A nanobody against an MPN domain-containing protein

The surface this nanobody covers on its target, an MPN domain-containing protein, takes in one face of a helix and the neighboring strands and loops. It mixes glutamates with hydrophobic side chains. Every structure and outcome here is a computed prediction, with no experiment behind it.

The target: MIVLDNDVQKIIVQHAVDTYPDECCGFLYGNEDSNGRRIISLARVVKNAKDGDKGRRFEISPQDYIAAEKYAEEQQLELLGVYHSHPDHPAIPSEHDRAAAQPFFSYLIISVNNKEPGAIRSWRLNDDGQFDEENNHLITM

The starting nanobody: EVQLVESGGGLVQAGESLRLSCAASGSTDYIRRMGWYRQPPGKQREGVAAIFIFGFIDYAESVKGRFAISKANAKNTVYLQMNSLRPEDTAVYYCKVKQRRQDYWGQGTQVTVSS

A model of the two together, with the target as the first chain:
Amino acid sequence: MIVLDNDVQKIIVQHAVDTYPDECCGFLYGNEDSNGRRIISLARVVKNAKDGDKGRRFEISPQDYIAAEKYAEEQQLELLGVYHSHPDHPAIPSEHDRAAAQPFFSYLIISVNNKEPGAIRSWRLNDDGQFDEENNHLITM
Amino acid sequence: EVQLVESGGGLVQAGESLRLSCAASGSTDYIRRMGWYRQPPGKQREGVAAIFIFGFIDYAESVKGRFAISKANAKNTVYLQMNSLRPEDTAVYYCKVKQRRQDYWGQGTQVTVSS
Repeated sequence: MIVLDNDVQKIIVQHAVDTYPDECCGFLYGNEDSNGRRIISLARVVKNAKDGDKGRRFEISPQDYIAAEKYAEEQQLELLGVYHSHPDHPAIPSEHDRAAAQPFFSYLIISVNNKEPGAIRSWRLNDDGQFDEENNHLITM
Repeated sequence: EVQLVESGGGLVQAGESLRLSCAASGSTDYIRRMGWYRQPPGKQREGVAAIFIFGFIDYAESVKGRFAISKANAKNTVYLQMNSLRPEDTAVYYCKVKQRRQDYWGQGTQVTVSS
């Protein structure tokens, strides 16, 4: 289960809408409790470093991944995942998303349909290297 | 809990090479980073090289082009190949593993480079 703080949800939604029709991406930070629940308390925007078609793909540079790990240490949080947007597509991971994924990370996908925010869904790789949907709970205040 | 076993230190002459190894065992899930630090005589401990969760590598500027870090994933073992050694590389070298937010350190191995 993944739980987004209200401020995190607002950042992700705004970023995805503002970046449409390109894919946006960023990092998710927080803590995991003793029941395996992930509380995401901080999101950070990162540059989509994809050369070419950013409307269908995103890429995060190695330098940005390393900086994100160091930032998590500074904040006394864990780097728990990545978010990205699917302009005019469902919040379901592509084969490209699966091939680039790591087993530890939560992968949050927000759809944006004709500039309007849509579904937010979260995914994790299982032991067979396939995505299973991770239940999410959006904190609304 | 992670246990670390280091090896490979010693005395060499300037220009020679050494290879350090560090094997991680025990509960090795969620290892985020494996790498090497060193403490020169009379100085503070400093980072040397690390491998991060996606296999990305970071080197200290002073060792770029001379040192190479690598990982044998099946063995949870990290290696530090140290080429073109200089007297200023003399230090106690420590393996470090970060599991989740917890750091584990090796016992240290002495590397001495004579002129």

Numbering runs sequentially along each chain, without an antibody scheme. Each mutant is made from the running best and compared with it.

1. We begin with Arg100Gly in the binder's CDR3, where the arginine forms a salt bridge with the target's Glu78 and rests against Phe104. The mutant ranks lower, so we keep the starting design. Glycine only grazes Glu78, and losing both the charge and the long side chain probably explains the drop.

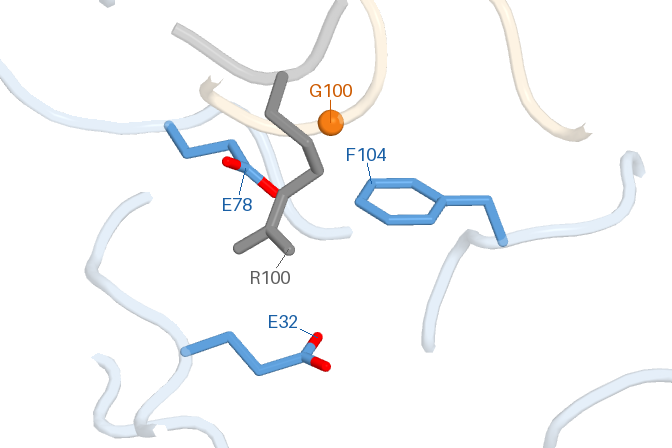
Arg100Gly near target Glu32, Glu78 and Phe104, with the old side chain gray, the new one orange and target residues blue. Only one of the repeated predictions is pictured each time, with dashes for its possible hydrogen bonds; the text goes by what most predictions agree on, which may be fewer bonds.

2. Next come Lys96Arg, Lys98Tyr and Arg101Ile, all in CDR3. Lys96 has no steady partner, Lys98 pairs with target Glu73, and Arg101 touches target Glu78 and hydrogen-bonds to Asn31 and the Gln76 backbone. This mutant comes out ahead in the prediction and becomes the running best. Arg96 takes over the Glu73 salt bridge, Tyr98 lies against that glutamate, and Ile101 meets target Leu77. Keeping the charge pair while adding hydrophobic contact may help, though we cannot divide the credit.

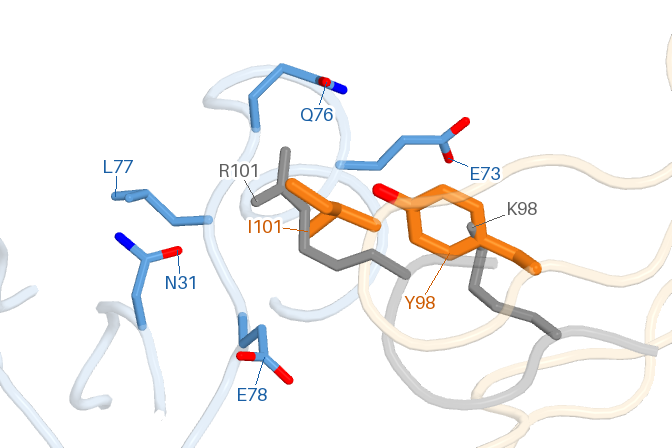
Arg101Ile and Lys98Tyr, with target Asn31, Glu73, Gln76, Leu77 and Glu78.

3. Now we combine Phe54Ser in CDR2 with Arg96Lys. Phe54 sits against the target's Gln102, Phe104 and Phe105, while Arg96 pairs with Glu73. By the model, this mutant is far less likely to bind. It cannot be placed reliably on the target. Losing a ring from that hydrophobic patch is a plausible cause, but the lysine may contribute.

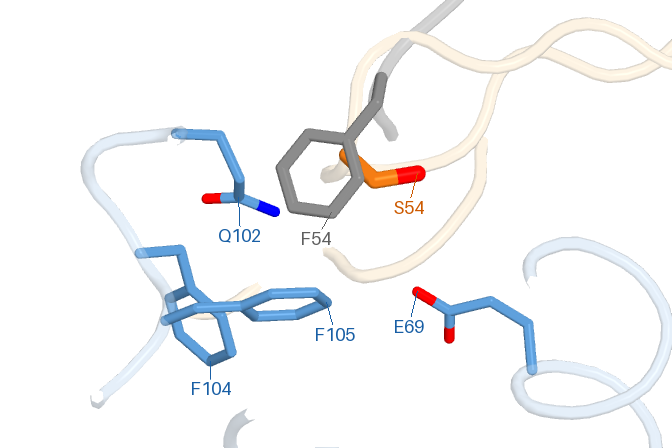
Phe54Ser, with target Glu69, Gln102, Phe104 and Phe105.

4. Tyr98Asp replaces the ring lying against target Glu73. The mutation is computed to be strongly unfavorable. No dependable binding position emerges, perhaps because aspartate puts a negative charge beside that glutamate.

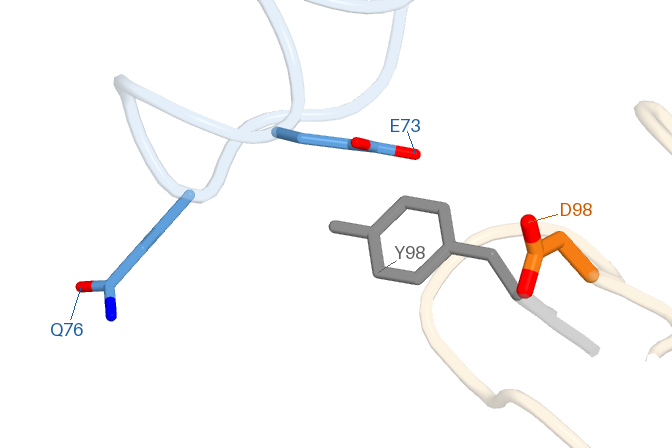
Tyr98Asp, with target Glu73 and Gln76.

5. Take Arg32His in CDR1 with Ile53Met in CDR2. Arg32 forms a salt bridge with target Glu69, hydrogen-bonds to the Leu79 backbone and touches Leu79 and Phe104; Ile53 just brushes Glu69. The pair ranks higher, and we carry both forward. His32 hydrogen-bonds to Glu69 and Glu78 while retaining the hydrophobic contacts, and Met53 reaches Phe104. Either the compact polar ring or the flexible methionine could account for the gain.

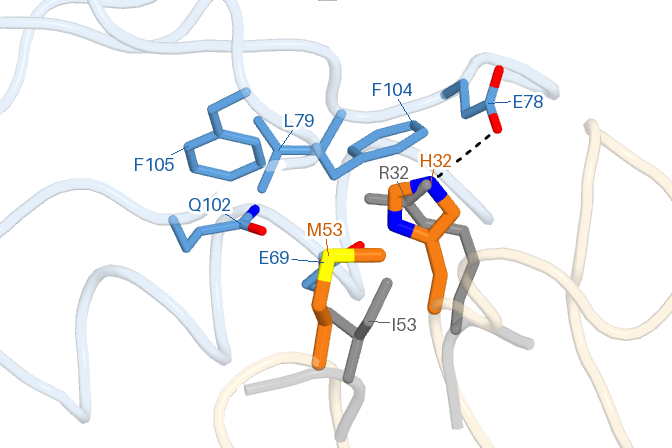
Arg32His and Ile53Met, with target Glu69, Glu78, Leu79, Gln102, Phe104 and Phe105.

6. Here we have Phe54Tyr and Tyr98Ile. Phe54 contacts target Gln102 and Phe105, and Tyr98 now hydrogen-bonds to the target's Leu77 backbone as well as lying on Glu73. The prediction puts this mutant far behind. Tyr54 gains a hydrogen bond to target Tyr107, but Ile98 scarcely reaches Glu73, and the binder's His32 loses its bonds to both glutamates. A poorer fit along the acidic stretch may be responsible.

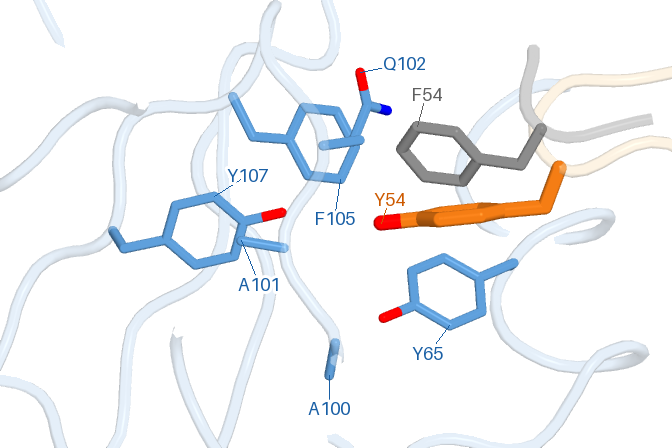
Phe54Tyr, with target Tyr65, Gln102, Phe105 and Tyr107.

7. Phe52Val and Asp58Glu both face the target's helix from CDR2. Phe52 covers Ile66, Glu69 and Lys70, and Asp58 pairs with Lys70. Together they rank far lower. Glu58 keeps the salt bridge, whereas Val52 makes only glancing contact with Ile66, and the binder's Arg33 loses target Glu73. The missing ring is the likelier cause, though it is not tested alone.

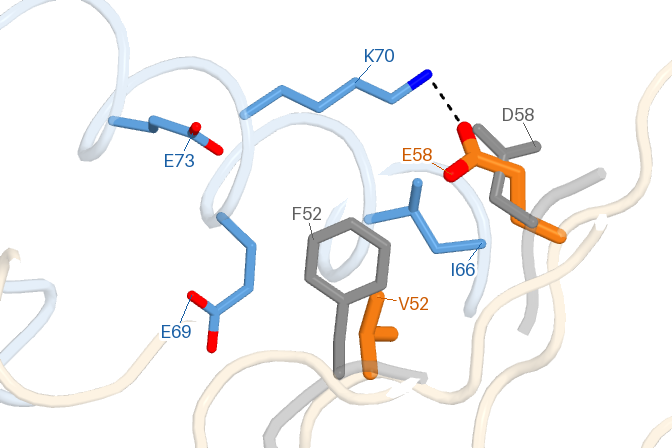
Phe52Val and Asp58Glu, with target Ile66, Glu69, Lys70 and Glu73.

8. Tyr30Phe removes a hydroxyl in CDR1, and Phe56Tyr adds one in CDR2. Tyr30 leans on target Phe104, and Phe56 on Pro62, Tyr65 and Ile66. The ranking hardly moves, and the running best stays. Both rings keep their partners, suggesting that neither hydroxyl matters much.

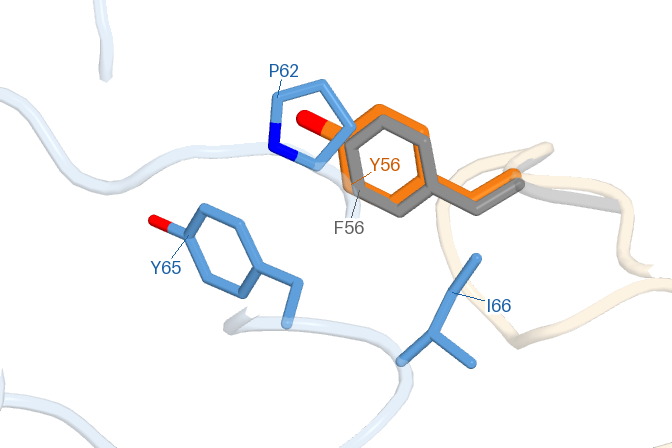
Phe56Tyr, with target Pro62, Tyr65 and Ile66.

9. Tyr30His changes that same CDR1 ring on target Phe104. The model finds this mutant more likely to bind, making it the running best. His30 retains Phe104 and adds hydrogen bonds to target Glu32 and Glu78. Histidine seems to suit this border, offering a flat face to the phenylalanine and ring nitrogens to the acids.

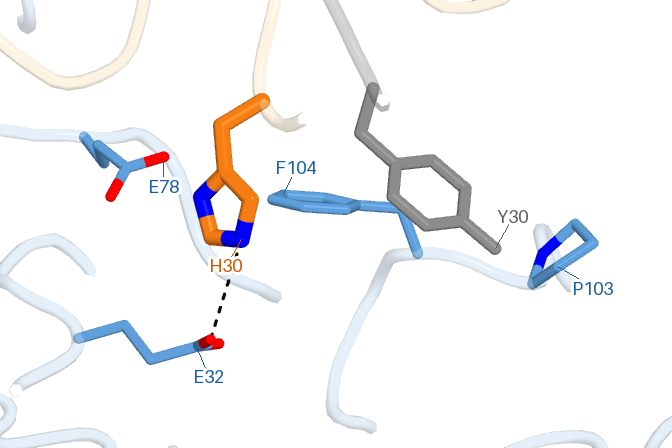
Tyr30His, with target Glu32, Glu78, Pro103 and Phe104.

10. With Met53Trp, we replace a side chain touching target Phe104. The mutant comes out far behind in the prediction. Tryptophan contacts target Tyr65, Gln102 and Phe105 and hydrogen-bonds to Glu69, yet the binder's His30 loses its bonds to Glu32 and Glu78. The bulky ring may shift the binder, costing more than it adds.

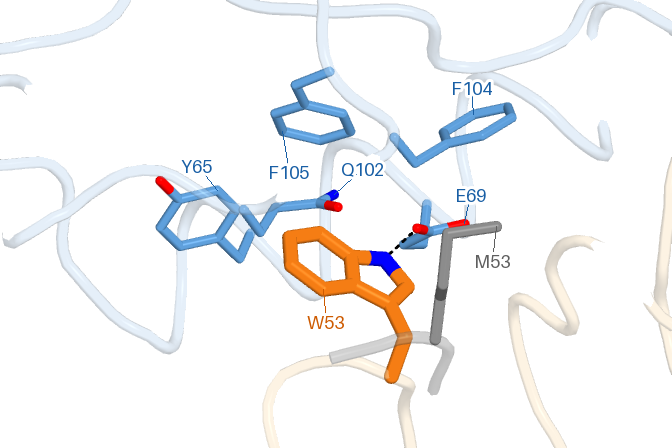
Met53Trp, with target Tyr65, Glu69, Gln102, Phe104 and Phe105.

11. Phe54Tyr returns, this time with Arg96Tyr. Phe54 touches target Tyr65, Gln102, Phe104 and Phe105, and Arg96 pairs with Glu73. The mutant ranks about level, and neither mutation is kept. Tyr54 hydrogen-bonds to the Phe104 backbone, and Tyr96 to Glu73, so a neutral donor can apparently stand in for the charge. This also points toward Ile98 in mutant 6, although the backgrounds differ.

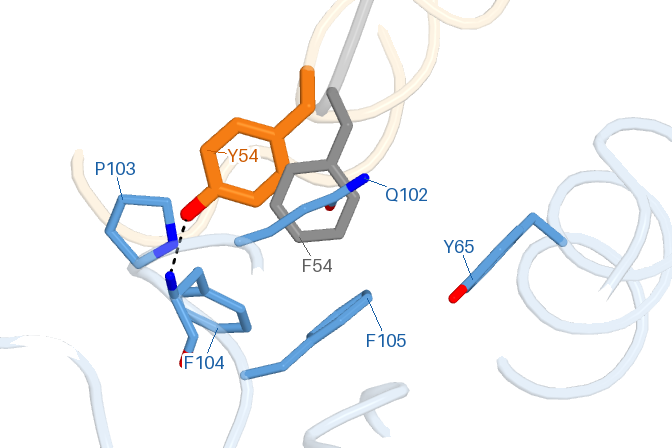
Phe54Tyr, with target Tyr65, Gln102, Pro103, Phe104 and Phe105.

12. Tyr98Leu swaps the residue that covers target Glu73 and bonds to the Leu77 backbone. The change is computed to be roughly neutral, so we stay with tyrosine. Leucine loses the hydrogen bond but still lies on Glu73. That contact, which isoleucine hardly makes, may be what counts.

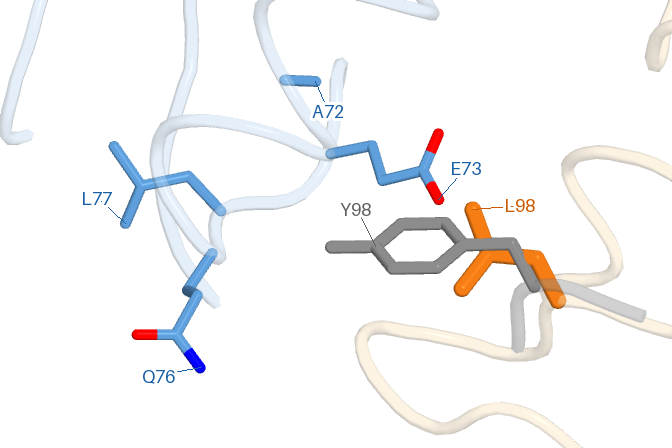
Tyr98Leu, with target Ala72, Glu73, Gln76 and Leu77.

13. Ile101Leu moves a branch point in the side chain touching target Gln76 and Leu77. This mutant ranks far lower. Leucine keeps both partners and adds Glu78, so its own contacts do not explain the result. The binder's His30 loses its glutamate hydrogen bonds, hinting at a wider shift.

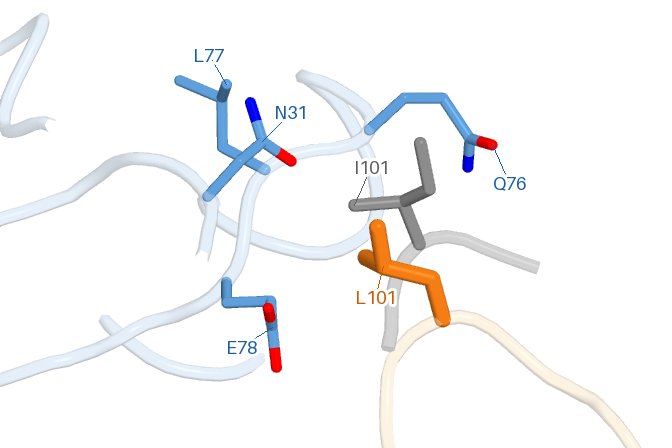
Ile101Leu, with target Asn31, Gln76, Leu77 and Glu78.

14. Consider Phe54Ile with Arg100Asn. Phe54 spans the target patch from Tyr65 to Phe105, and Arg100 rests on target Glu78. In the prediction, the pair falls behind. Ile54 keeps most of the patch but loses Phe104, and Asn100 hardly meets Glu78. Either smaller side chain could be the cause.

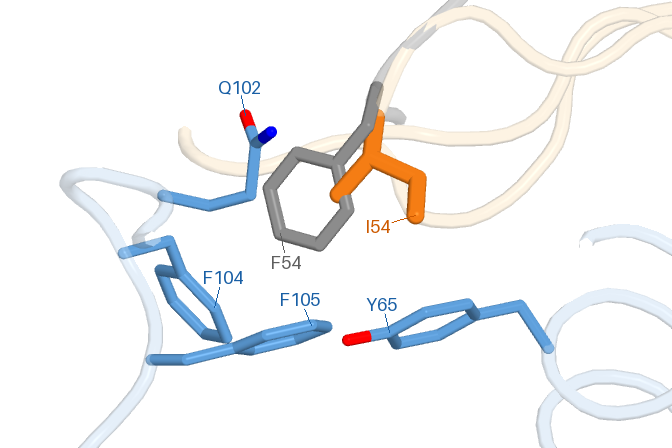
Phe54Ile, with target Tyr65, Gln102, Phe104 and Phe105.

15. Arg96Asn and Arg100Asn replace the arginines contacting target Glu73 and Glu78, respectively. The combination is computed to be very unfavorable. Asn96 has no lasting partner, and Asn100 only skims Glu78. Asparagine is probably too short for these contacts, and the binder also gives up positive charge opposite an acidic surface.

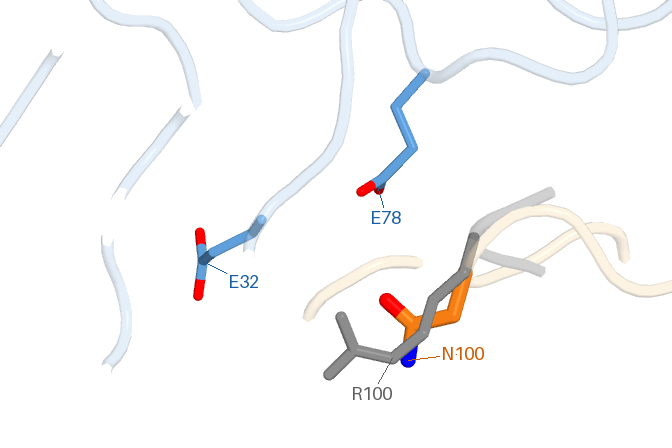
Arg100Asn, with target Glu32 and Glu78.

The best design overall is mutant 9, carrying Tyr30His, Arg32His, Ile53Met, Lys96Arg, Lys98Tyr and Arg101Ile. It ranks far higher than the start, with a confidently predicted interface.

Its sequence: EVQLVESGGGLVQAGESLRLSCAASGSTDHIHRMGWYRQPPGKQREGVAAIFMFGFIDYAESVKGRFAISKANAKNTVYLQMNSLRPEDTAVYYCRVYQRIQDYWGQGTQVTVSS

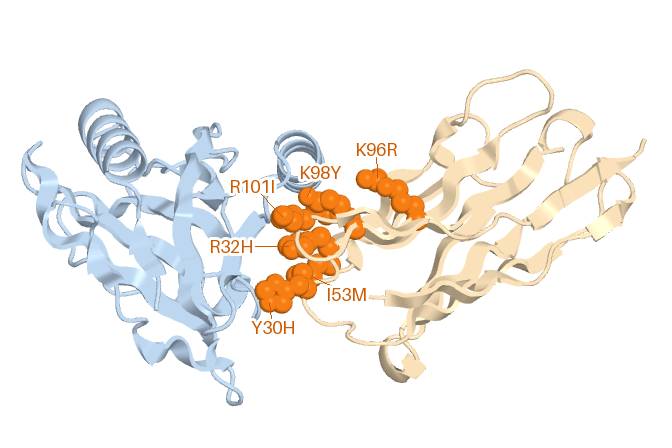
The final complex, with the target pale blue, the binder pale orange and side chains that differ from the start as orange spheres.

So what does this target want? On its helix and the patch around Phe104 and Phe105, the predictions favor aromatic rings at binder positions 52, 54 and 56, with methionine at 53. Where Phe104 borders Glu32, Glu69 and Glu78, they favor histidine at binder position 30 and, with less direct evidence, at 32.

Around target Glu73, they favor a long hydrogen-bond donor at binder position 96 and tyrosine or leucine at 98. Binder Arg100 covers target Glu78, and Ile101 meets Gln76 and Leu77. Binder Arg33 and Asp58 pair with target Glu73 and Lys70, though neither is tested alone.

The predictions disfavor aspartate at binder position 98, tryptophan at 53, leucine at 101 and glycine at 100. Combinations that shrink 52, 54, 96 or 100, or put isoleucine at 98, also rank lower. Above all, they disfavor new contacts that come at the expense of the histidines' hydrogen bonds to the target's glutamates.